Designing an antibody against a bacterial transcriptional activator domain

A largely helical surface that mixes glutamates, arginines and leucines poses an awkward chemical problem. Covering nonpolar side chains is generally favorable, but covering their charged neighbors strips away water, a cost that the binder has to repay. The target here, a bacterial transcriptional activator domain-containing protein, presents such a surface.

Target sequence: MDRVDSFLRSQKNNPAVYIQYILANRLEDESGAIMEQLMSKYKRVTVQATYKAAYGLYRKDMAAVQEAVPHIRYSDYRAYYETVLLLEDGKAAQAREHLESIRKQWMRLALLAEIELKAGNSETAIKHAREAVDASRGIQRYVLHKEYERTLPQAVEA

Starting antibody Fv: VH: QVQLVQSGAEVKKPGSSVKVSCKASGGDLDDYRISWVRQAPGQGLEYLGYIVPFLSSENYNEKFKGRVTITADKSTSTAYMELSSLRSEDTAVYYCARDLRGKSRGGGAFDVWGQGTMVTVSS VL: DVVMTQSPLSLPVTLGQPASISCRSSQSLVDIRRDTSLNWFQQRPGQSPRRLIYKASNRASGVPDRFSGSGSGTDFTLKISRVEAEDVGVYYCMQSLETPYTFGQGTKLEIK

Co-folded model of the target and the binder:
């Protein structure tokens, strides 16, 4: 956590990496500016779409996420956002089906935690969230930990 | 080539429980979902639920929630379905079926079925 | 739950003639990636079900090409171009869009 935090703080001149620090720590005053830098730096629609989906989710702007996702190339990340969209549309059973197409274990576990949380199954949600953190590494673990500190603190308590 | 081999036929009294096994051979249980389906004599097919062994994730048809328990033992590549508080209406052939995720499927398709286990509930 | 409705429920057919089985779902079976989560199974007398068709129109491995599936949204059809004696059995459609997976009532195909 501390080593990854220090690395990310040092990346202000690398917006592709620094955005992860901004969103994980909810640095709202900087988030718009970093998005402008990324849209200026990367002109390909498929590259922009990935950042637009992440920023949309950060802002809880699900219309922005829905607009961006069809432009993301096929990947675990696209399937992740597709699953999130299904959940936001109240289609939890379809979300459970769709997340099985994701190969990355931490993504599947994080989505299972979200499904259980929305279903009111807090103990199961906490179990899957802990498993998601344990299955993640590096920057991914840092981001998950920061998110759960705010939304599901029992998943990251000692 | 994966095969699903189920435990043998059972005769049970009302109010008891039954546990049916489904052993996977020729593959790793961690790579797929195991679902359970039943068929009463002369009737259609009815879905009970599933387990994803590596995620320790189960889901049940609400009709059977509270009576059905689905588990797995990865060391023996075997899934289990237990139905409690048996009634005569539970007389059926019970099937396990697998579903492969990620490659050629857009949803849960049962590409391999077990041979079925007849469970008879009678006084 | 998604309701699946098959017709006909009984289908007597003369050997060598075509057969057609209809399946209707209570909601669209198109998933978020635009694939259709509709499957067809054959159950011969005394046997386990066997998958014939997945994603509405894809033949499973080892299934003869006289079997074909079509349809989209909520209306689906299984066709057998020339019925053979070995085709006797019960045919089920099943949605796999969301759990609980649900089946049609079955169509019993018989040779008349």
């Amino acid at each position: 956590m501390d080593r990854v935090d220090s690395f990310l703080r040092s990346q202000k001149n690398n917006p592709a990496v620094y955005i992860q620090y901004i969103l994980a720590n909810r640095l709202e005053d900087e988030s718009g500016a970093i998005m402008e830098q990324l849209m200026s730096k990367y002109k390909r629609v498929t590259v922009q779409a990935t950042y637009k989906a992440a920023y949309g989710l950060y802002r809880k702007d699900m219309a922005a996420v829905q607009e961006a996702v069809p432009h993301i190339r096929y990947s675990d990340y696209r399937a992740y956002y597709e699953t999130v969209l299904l959940l936001e549309d109240g289609k939890a059973a379809q979300a459970r089906e769709h997340l099985e197409s994701i190969r990355k274990q931490w993504m599947r576990l994080a989505l299972l935690a979200e499904i259980e949380l929305k279903a009111g199954n807090s103990e199961t949600a906490i179990k899957h969230a802990r498993e998601a953190v344990d299955a993640s590494r590096g920057i991914q673990r840092y981001v998950l930990h920061k998110e759960y500190e705010r939304t599901l603190p029992q998943a990251v308590e000692a | 080539q994966v095969q699903l081999v189920q435990s043998g036929a059972e005769v049970k009294k009302p109010g008891s429980s039954v546990k049916v096994s489904c052993k996977a051979s020729g593959g790793d249980l961690d790579d797929y979902r195991i679902s359970w389906v039943r068929q009463a004599p002369g009737q259609g097919l009815e879905y009970l639920g599933y387990i994803v062994p590596f995620l320790s994730s189960e889901n049940y048809n609400e009709k059977f929630k509270g009576r059905v328990t689905i588990t797995a033992d990865k060391s023996t590549s075997t899934a289990y379905m237990e139905l409690s508080s048996l009634r005569s209406e539970d007389t059926a052939v019970y099937y396990c079926a697998r579903d492969l995720r990620g490659k050629s499927r857009g949803g849960g398709a049962f590409d391999v079925w077990g041979q079925g286990t007849m469970v008879t509930v009678s006084s | 739950d998604v309701v699946m409705t098959q017709s006909p429920l009984s289908l007597p057919v003369t050997l060598g003639q075509p057969a057609s089985i209809s399946c209707r779902s209570s909601q669209s079976l198109v998933d978020i990636r635009r694939d259709t989560s509709l499957n067809w199974f054959q159950q011969r007398p005394g046997q386990s079900p066997r998958r014939l068709i997945y994603k509405a129109s894809n033949r499973a491995s080892g299934v003869p090409d006289r079997f074909s599936g079509s349809g989209s949204g909520t209306d689906f059809t299984l066709k057998i171009s020339r019925v053979e004696a070995e085709d006797v059995g019960v045919y089920y459609c099943m949605q796999s869009l969301e759990t609980p997976y649900t089946f049609g009532q079955g169509t019993k195909l018989e040779i008349k």

Residues are numbered sequentially along each chain, not by an antibody numbering scheme. All structures and effects described here come from computation, not experiment. Each variant is built on and compared with the reference, the best design so far.

Variant 1. Suppose heavy-chain R33D + light-chain E98L were present. Would the antibody be a poorer binder? Result: Yes, it is predicted to be much poorer. In the reference, heavy-chain R33 forms a salt bridge with target E97, while light-chain E98 rests against target A93 and Q94 and hydrogen-bonds to the latter. The variant yields no reliable pose. Aspartate plausibly repels target E97, and a leucine side chain cannot hydrogen-bond, but the two effects cannot be separated.

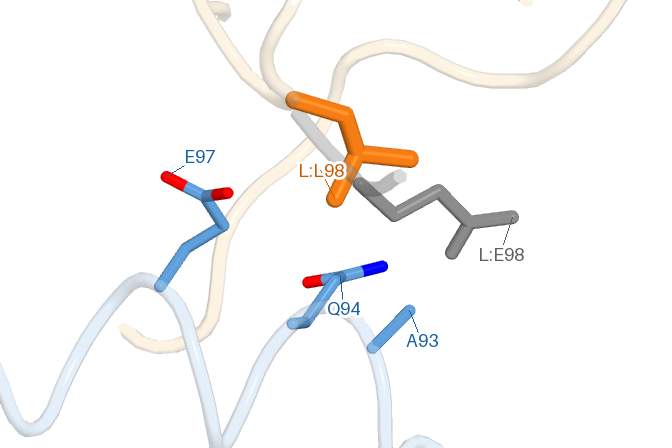
Light-chain E98L near target A93, Q94 and E97, with the old side chain gray, the new one orange and target residues blue. Dashes in these pictures mark polar contacts in a single prediction; only those that persist from model to model count as bonds in the text.

Variant 2. Is light-chain S96N affinity-enhancing, affinity-reducing or affinity-neutral? Result: Affinity-enhancing, by prediction, and the variant becomes the reference. Serine and asparagine alike only graze target E97 from CDR-L3. Elsewhere, heavy-chain L55 loses contact with target L112, and light-chain E98 loses its hydrogen bond to target Q94. These contacts do not explain the gain.

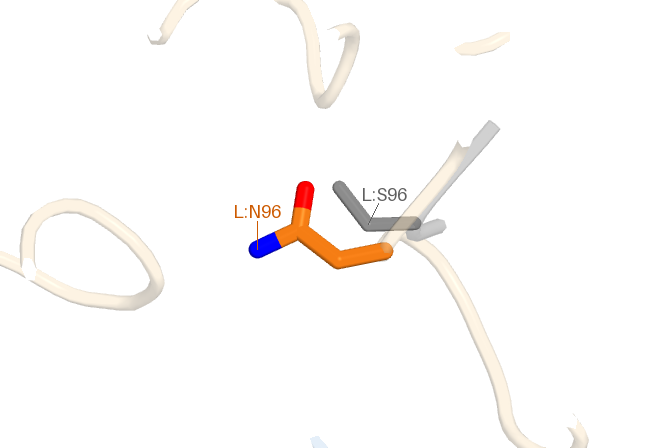
Light-chain S96N, with no target residue close enough to be drawn.

Variant 3. What would you expect light-chain I32L to do to binding strength, if anything? Result: It is expected to weaken it greatly. This CDR-L1 isoleucine nestles against target E82, L86 and H98, and with leucine the antibody cannot be placed with confidence. Since the two side chains are isomers, the position probably depends on shape as well as hydrophobicity.

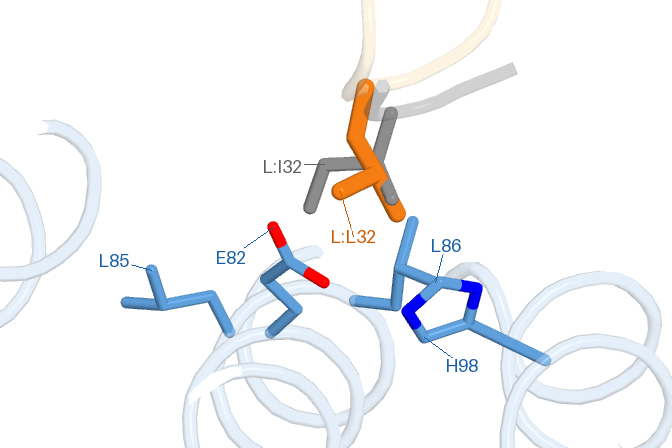
Light-chain I32L beside target E82, L85, L86 and H98.

Variant 4. What happens to binding if we go with heavy-chain V52I? Result: Predicted binding gets weaker. The CDR-H2 valine only brushes target E100, and isoleucine brushes target R108 instead. Heavy-chain F54 gains contact with that arginine, but heavy-chain D99 now lies near target E100. Repulsion between those acids may contribute to the loss.

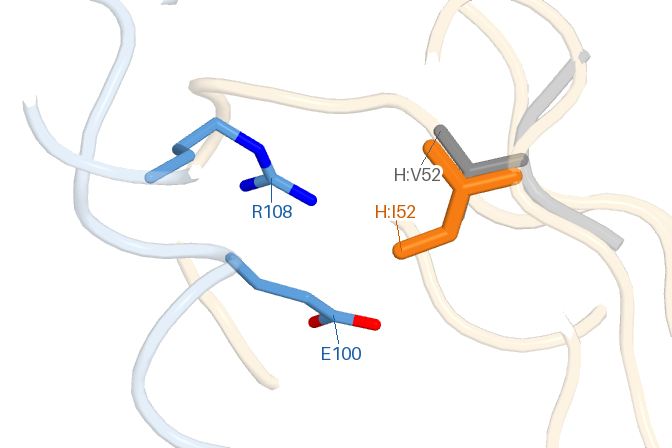
Heavy-chain V52I with target E100 and R108.

Variant 5. Suppose heavy-chain G102F + light-chain S37G were introduced. What would happen to binding? Result: It would probably weaken, according to the prediction. The CDR-H3 glycine hardly reaches target S101, whereas phenylalanine lies against target I102 and R103. Heavy-chain R33 gains a salt bridge to target E100, while heavy-chain R101 stops packing against that glutamate. Light-chain position 37 makes no lasting target contact either way, so glycine there might act indirectly by loosening CDR-L1. Neither mutation can be singled out.

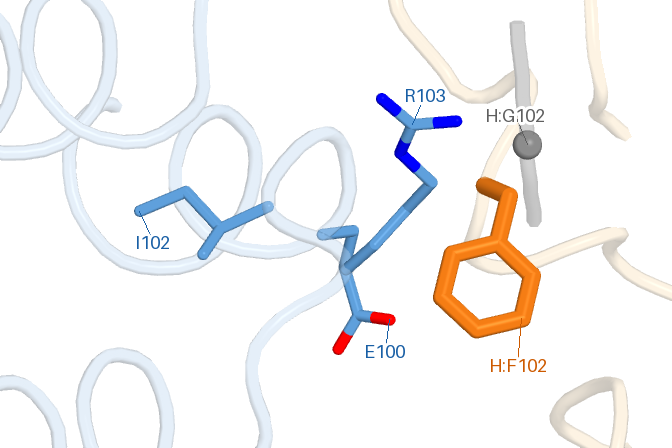
Heavy-chain G102F with target E100, I102 and R103.

Variant 6. Suppose the antibody carried heavy-chain R101L + light-chain I32Q. Would it bind more poorly? Result: Yes, far more poorly, as modelled. In the reference, heavy-chain R101 leans on target E100 and R108, despite sharing the latter's charge, and light-chain I32 covers target E82, L86 and H98. No dependable pose emerges for the variant. A polar glutamine may suit the patch around target L86 badly, though losing the arginine could also matter.

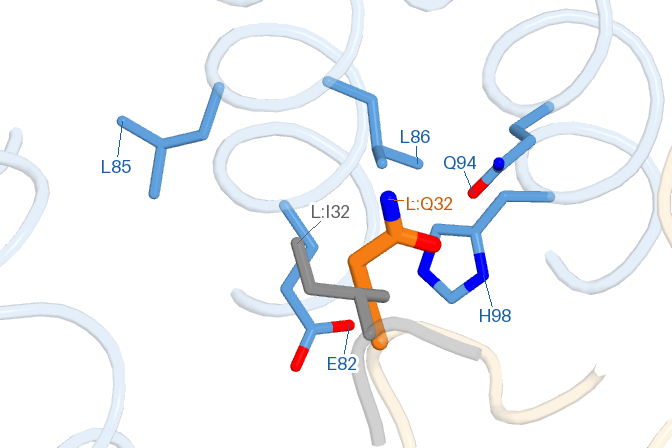
Light-chain I32Q, laid onto the earlier design's pose, with target E82, L85, L86, Q94 and H98.

Variant 7. How would you categorise heavy-chain D99I + G102F: affinity-enhancing, affinity-reducing or affinity-neutral? Result: Strongly affinity-enhancing in the prediction, so both mutations join light-chain S96N in the reference. Phenylalanine turns glycine's marginal contact into packing against target S101 and R103, while heavy-chain position 99, also in CDR-H3, has no persistent target contact before or after. Heavy-chain R33 adds a salt bridge to target E100 and a hydrogen bond to the backbone of target E97, and heavy-chain Y50 hydrogen-bonds to target E100. Some packing is lost at target H98 and E100. Removing a negative charge near this acidic patch plausibly helps, especially as G102F fares worse with a different partner in variant 5, but the credit belongs to the pair.

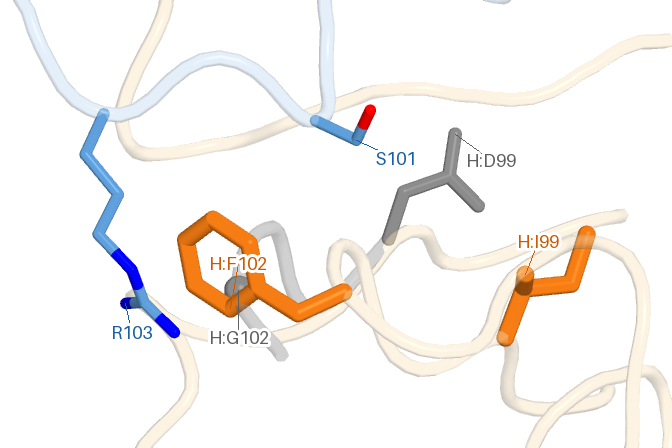
Heavy-chain D99I + G102F with target S101 and R103.

Variant 8. What effect, if any, would you expect heavy-chain R101P to have on binding? Result: A large predicted weakening. This CDR-H3 arginine hydrogen-bonds to the backbone of target E100, whereas proline only skims target E100 and S101. The pose shifts, and heavy-chain Y50 loses its hold on target E100. The lost bonds and proline's rigidity probably outweigh any relief from removing a positive charge near target R108.

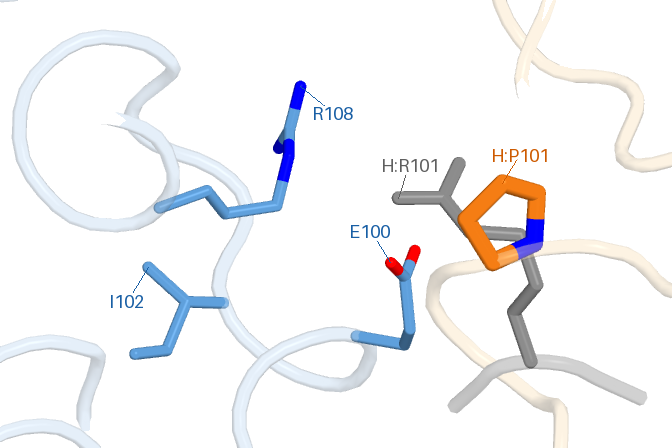
Heavy-chain R101P with target E100, I102 and R108.

Variant 9. What happens if we choose heavy-chain F102Q + light-chain R33Y? Result: Computed binding gets much weaker. In the reference, heavy-chain F102 sits against target S101 and R103, while light-chain R33, in CDR-L1, touches target Y74 and forms a salt bridge with target E82. The variant has no trustworthy pose. Losing either the aromatic packing or the charge pair could be responsible.

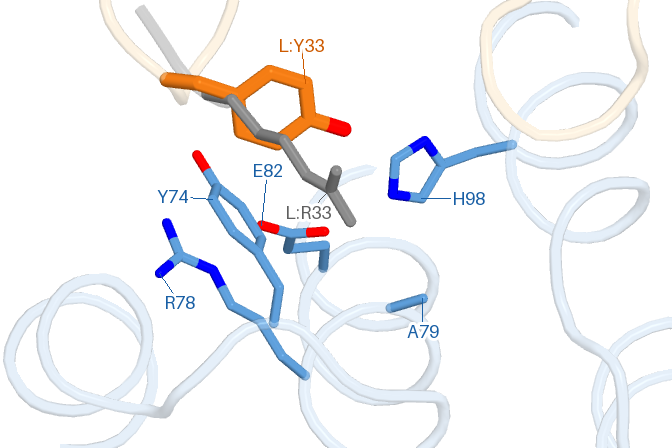
Light-chain R33Y, laid onto the earlier design's pose, with target Y74, R78, A79, E82 and H98.

Variant 10. Suppose light-chain R33F were introduced. How would binding respond? Result: It is predicted to weaken sharply. Phenylalanine finds contacts with target E82, L85 and L86, but gives up arginine's salt bridge to target E82 and its contact with target Y74. The backbone hydrogen bond from light-chain T99 to target E97 also disappears. Nonpolar packing seems a poor substitute for the charge pair.

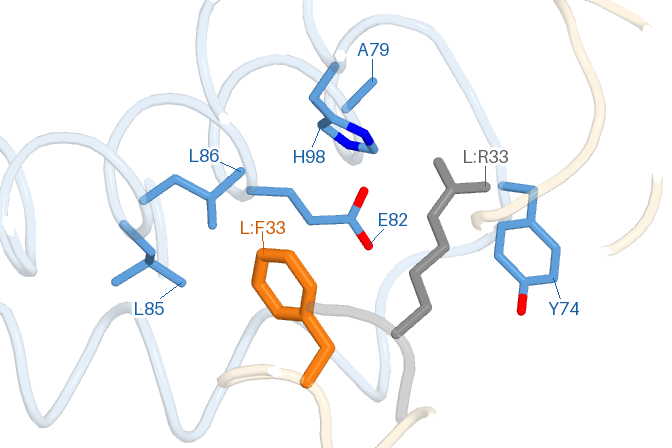
Light-chain R33F with target Y74, A79, E82, L85, L86 and H98.

Variant 11. Suppose heavy-chain R33E + L55Y were present. Would this be a poorer binder? Result: Yes, a much poorer one by prediction. In CDR-H1, arginine's salt bridges to target E97 and E100 give way to a glutamate near the like-charged E100. In CDR-H2, leucine contacts target E100 and R108, whereas tyrosine meets target Q105 and R108 in a shifted pose. Charge reversal is a likely cause, echoing variant 1, although the bulkier tyrosine may contribute.

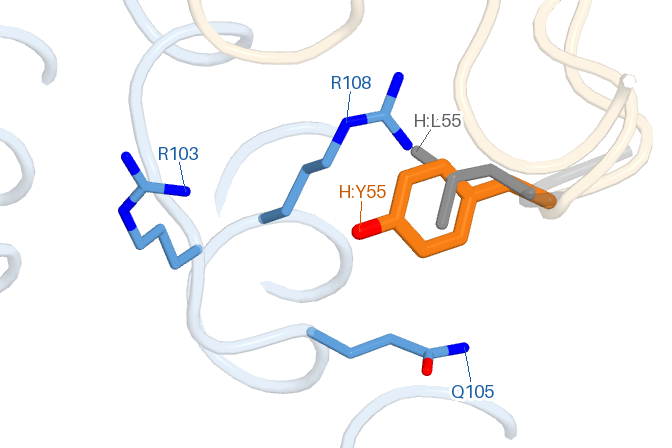
Heavy-chain L55Y, with the old binder laid onto the new pose, near target R103, Q105 and R108.

Variant 12. Would you call heavy-chain F102S + light-chain Y101F affinity-enhancing, affinity-reducing or affinity-neutral? Result: Strongly affinity-reducing, as computed. Serine loses the ring's packing against target S101 and R103. In CDR-L3, phenylalanine still touches target E97 but lacks the hydroxyl for tyrosine's hydrogen bond to it. The antibody moves, and heavy-chain R33 loses its salt bridge to target E100. Either mutation could account for the decline.

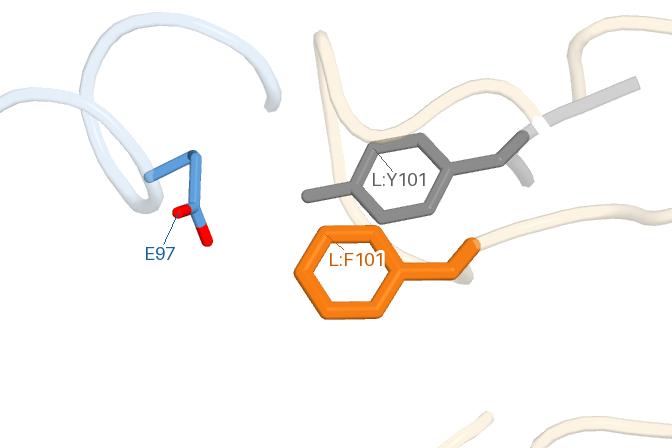
Light-chain Y101F beside target E97.

Variant 13. What would you expect heavy-chain R33L + L55M to do to binding strength? Result: The prediction is a severe weakening. Leucine cannot reproduce arginine's salt bridges to target E97 and E100, and methionine puts a more flexible chain where the reference meets target E100 and R108. No convincing pose is found. The methionine change is fairly conservative, which suggests, without proving, that merely removing the positive charge is costly.

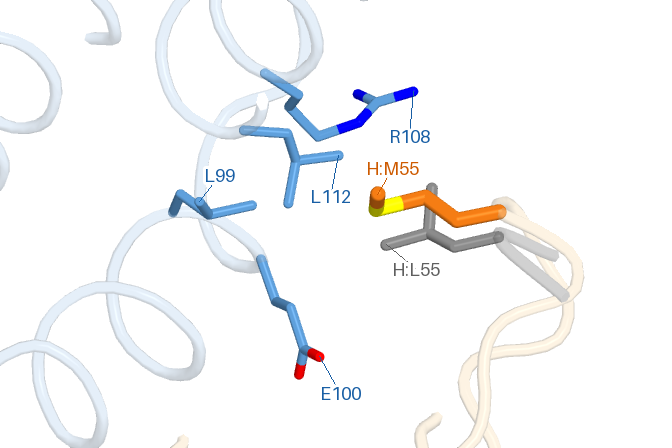
Heavy-chain L55M with target L99, E100, R108 and L112.

Variant 14. What happens to binding with heavy-chain V52R? Result: It gets far weaker in the model. Where valine scarcely reaches target E100, arginine forms a salt bridge with it, contacts target L99 and hydrogen-bonds to the backbone of target R96. However, the pose changes, separating heavy-chain Y50 from target E100 and breaking the bond between heavy-chain R33 and the backbone of target E97. As with isoleucine, a larger residue here appears to disturb its neighbors.

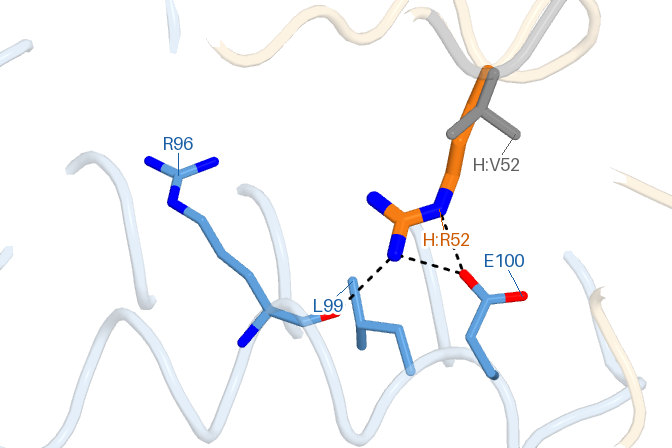
Heavy-chain V52R, with the old binder laid onto the new pose, near target R96, L99 and E100.

Variant 15. Suppose light-chain R33Y were introduced alone. What would happen to binding? Result: It is expected to weaken greatly. Arginine's contacts with target Y74 and E82 give way to a complex that cannot be modelled reliably. This mutation is thus enough for a large loss without its partner from variant 9. Like phenylalanine, tyrosine probably suffers from having no positive charge to offer target E82.

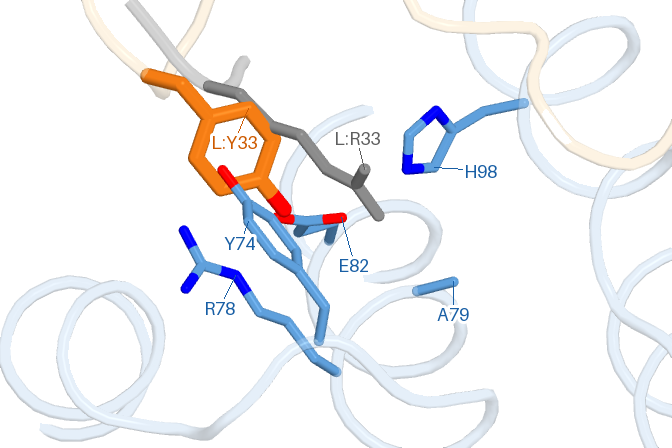
Light-chain R33Y, placed on the earlier design's pose, among target Y74, R78, A79, E82 and H98.

The best design overall is variant 7, which carries light-chain S96N and heavy-chain D99I + G102F. It is predicted to bind far better than the starting antibody, with a confidently modelled interface.

Final sequence: VH: QVQLVQSGAEVKKPGSSVKVSCKASGGDLDDYRISWVRQAPGQGLEYLGYIVPFLSSENYNEKFKGRVTITADKSTSTAYMELSSLRSEDTAVYYCARILRFKSRGGGAFDVWGQGTMVTVSS VL: DVVMTQSPLSLPVTLGQPASISCRSSQSLVDIRRDTSLNWFQQRPGQSPRRLIYKASNRASGVPDRFSGSGSGTDFTLKISRVEAEDVGVYYCMQNLETPYTFGQGTKLEIK

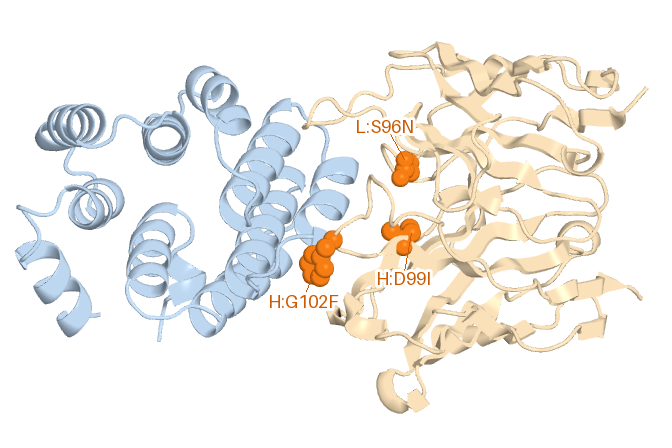
The whole final complex, with the target pale blue, the binder pale orange and side chains that differ from the start as orange spheres.

The predictions favor a binder that meets this target's glutamates with positive charges and hydrogen bonds. Heavy-chain R33 pairs with target E97 and E100, and light-chain R33 with target E82. Heavy-chain Y50 and R101 add hydrogen bonds at target E100, as light-chain T99 and Y101 do at target E97.

Around that network, they favor well-fitted nonpolar side chains: isoleucine at light-chain 32 against target L86, and phenylalanine at heavy-chain 102 against target S101 and R103, combined with isoleucine in place of the acid at heavy-chain 99. Asparagine is preferred to serine at light-chain 96, for reasons that remain unclear.

They disfavor aromatic residues at light-chain 33, proline at heavy-chain 101, larger side chains at heavy-chain 52 and, judging from paired mutations, acidic or nonpolar residues at heavy-chain 33. New contacts appear to be worth little when they cost the existing bonds to the target's glutamates.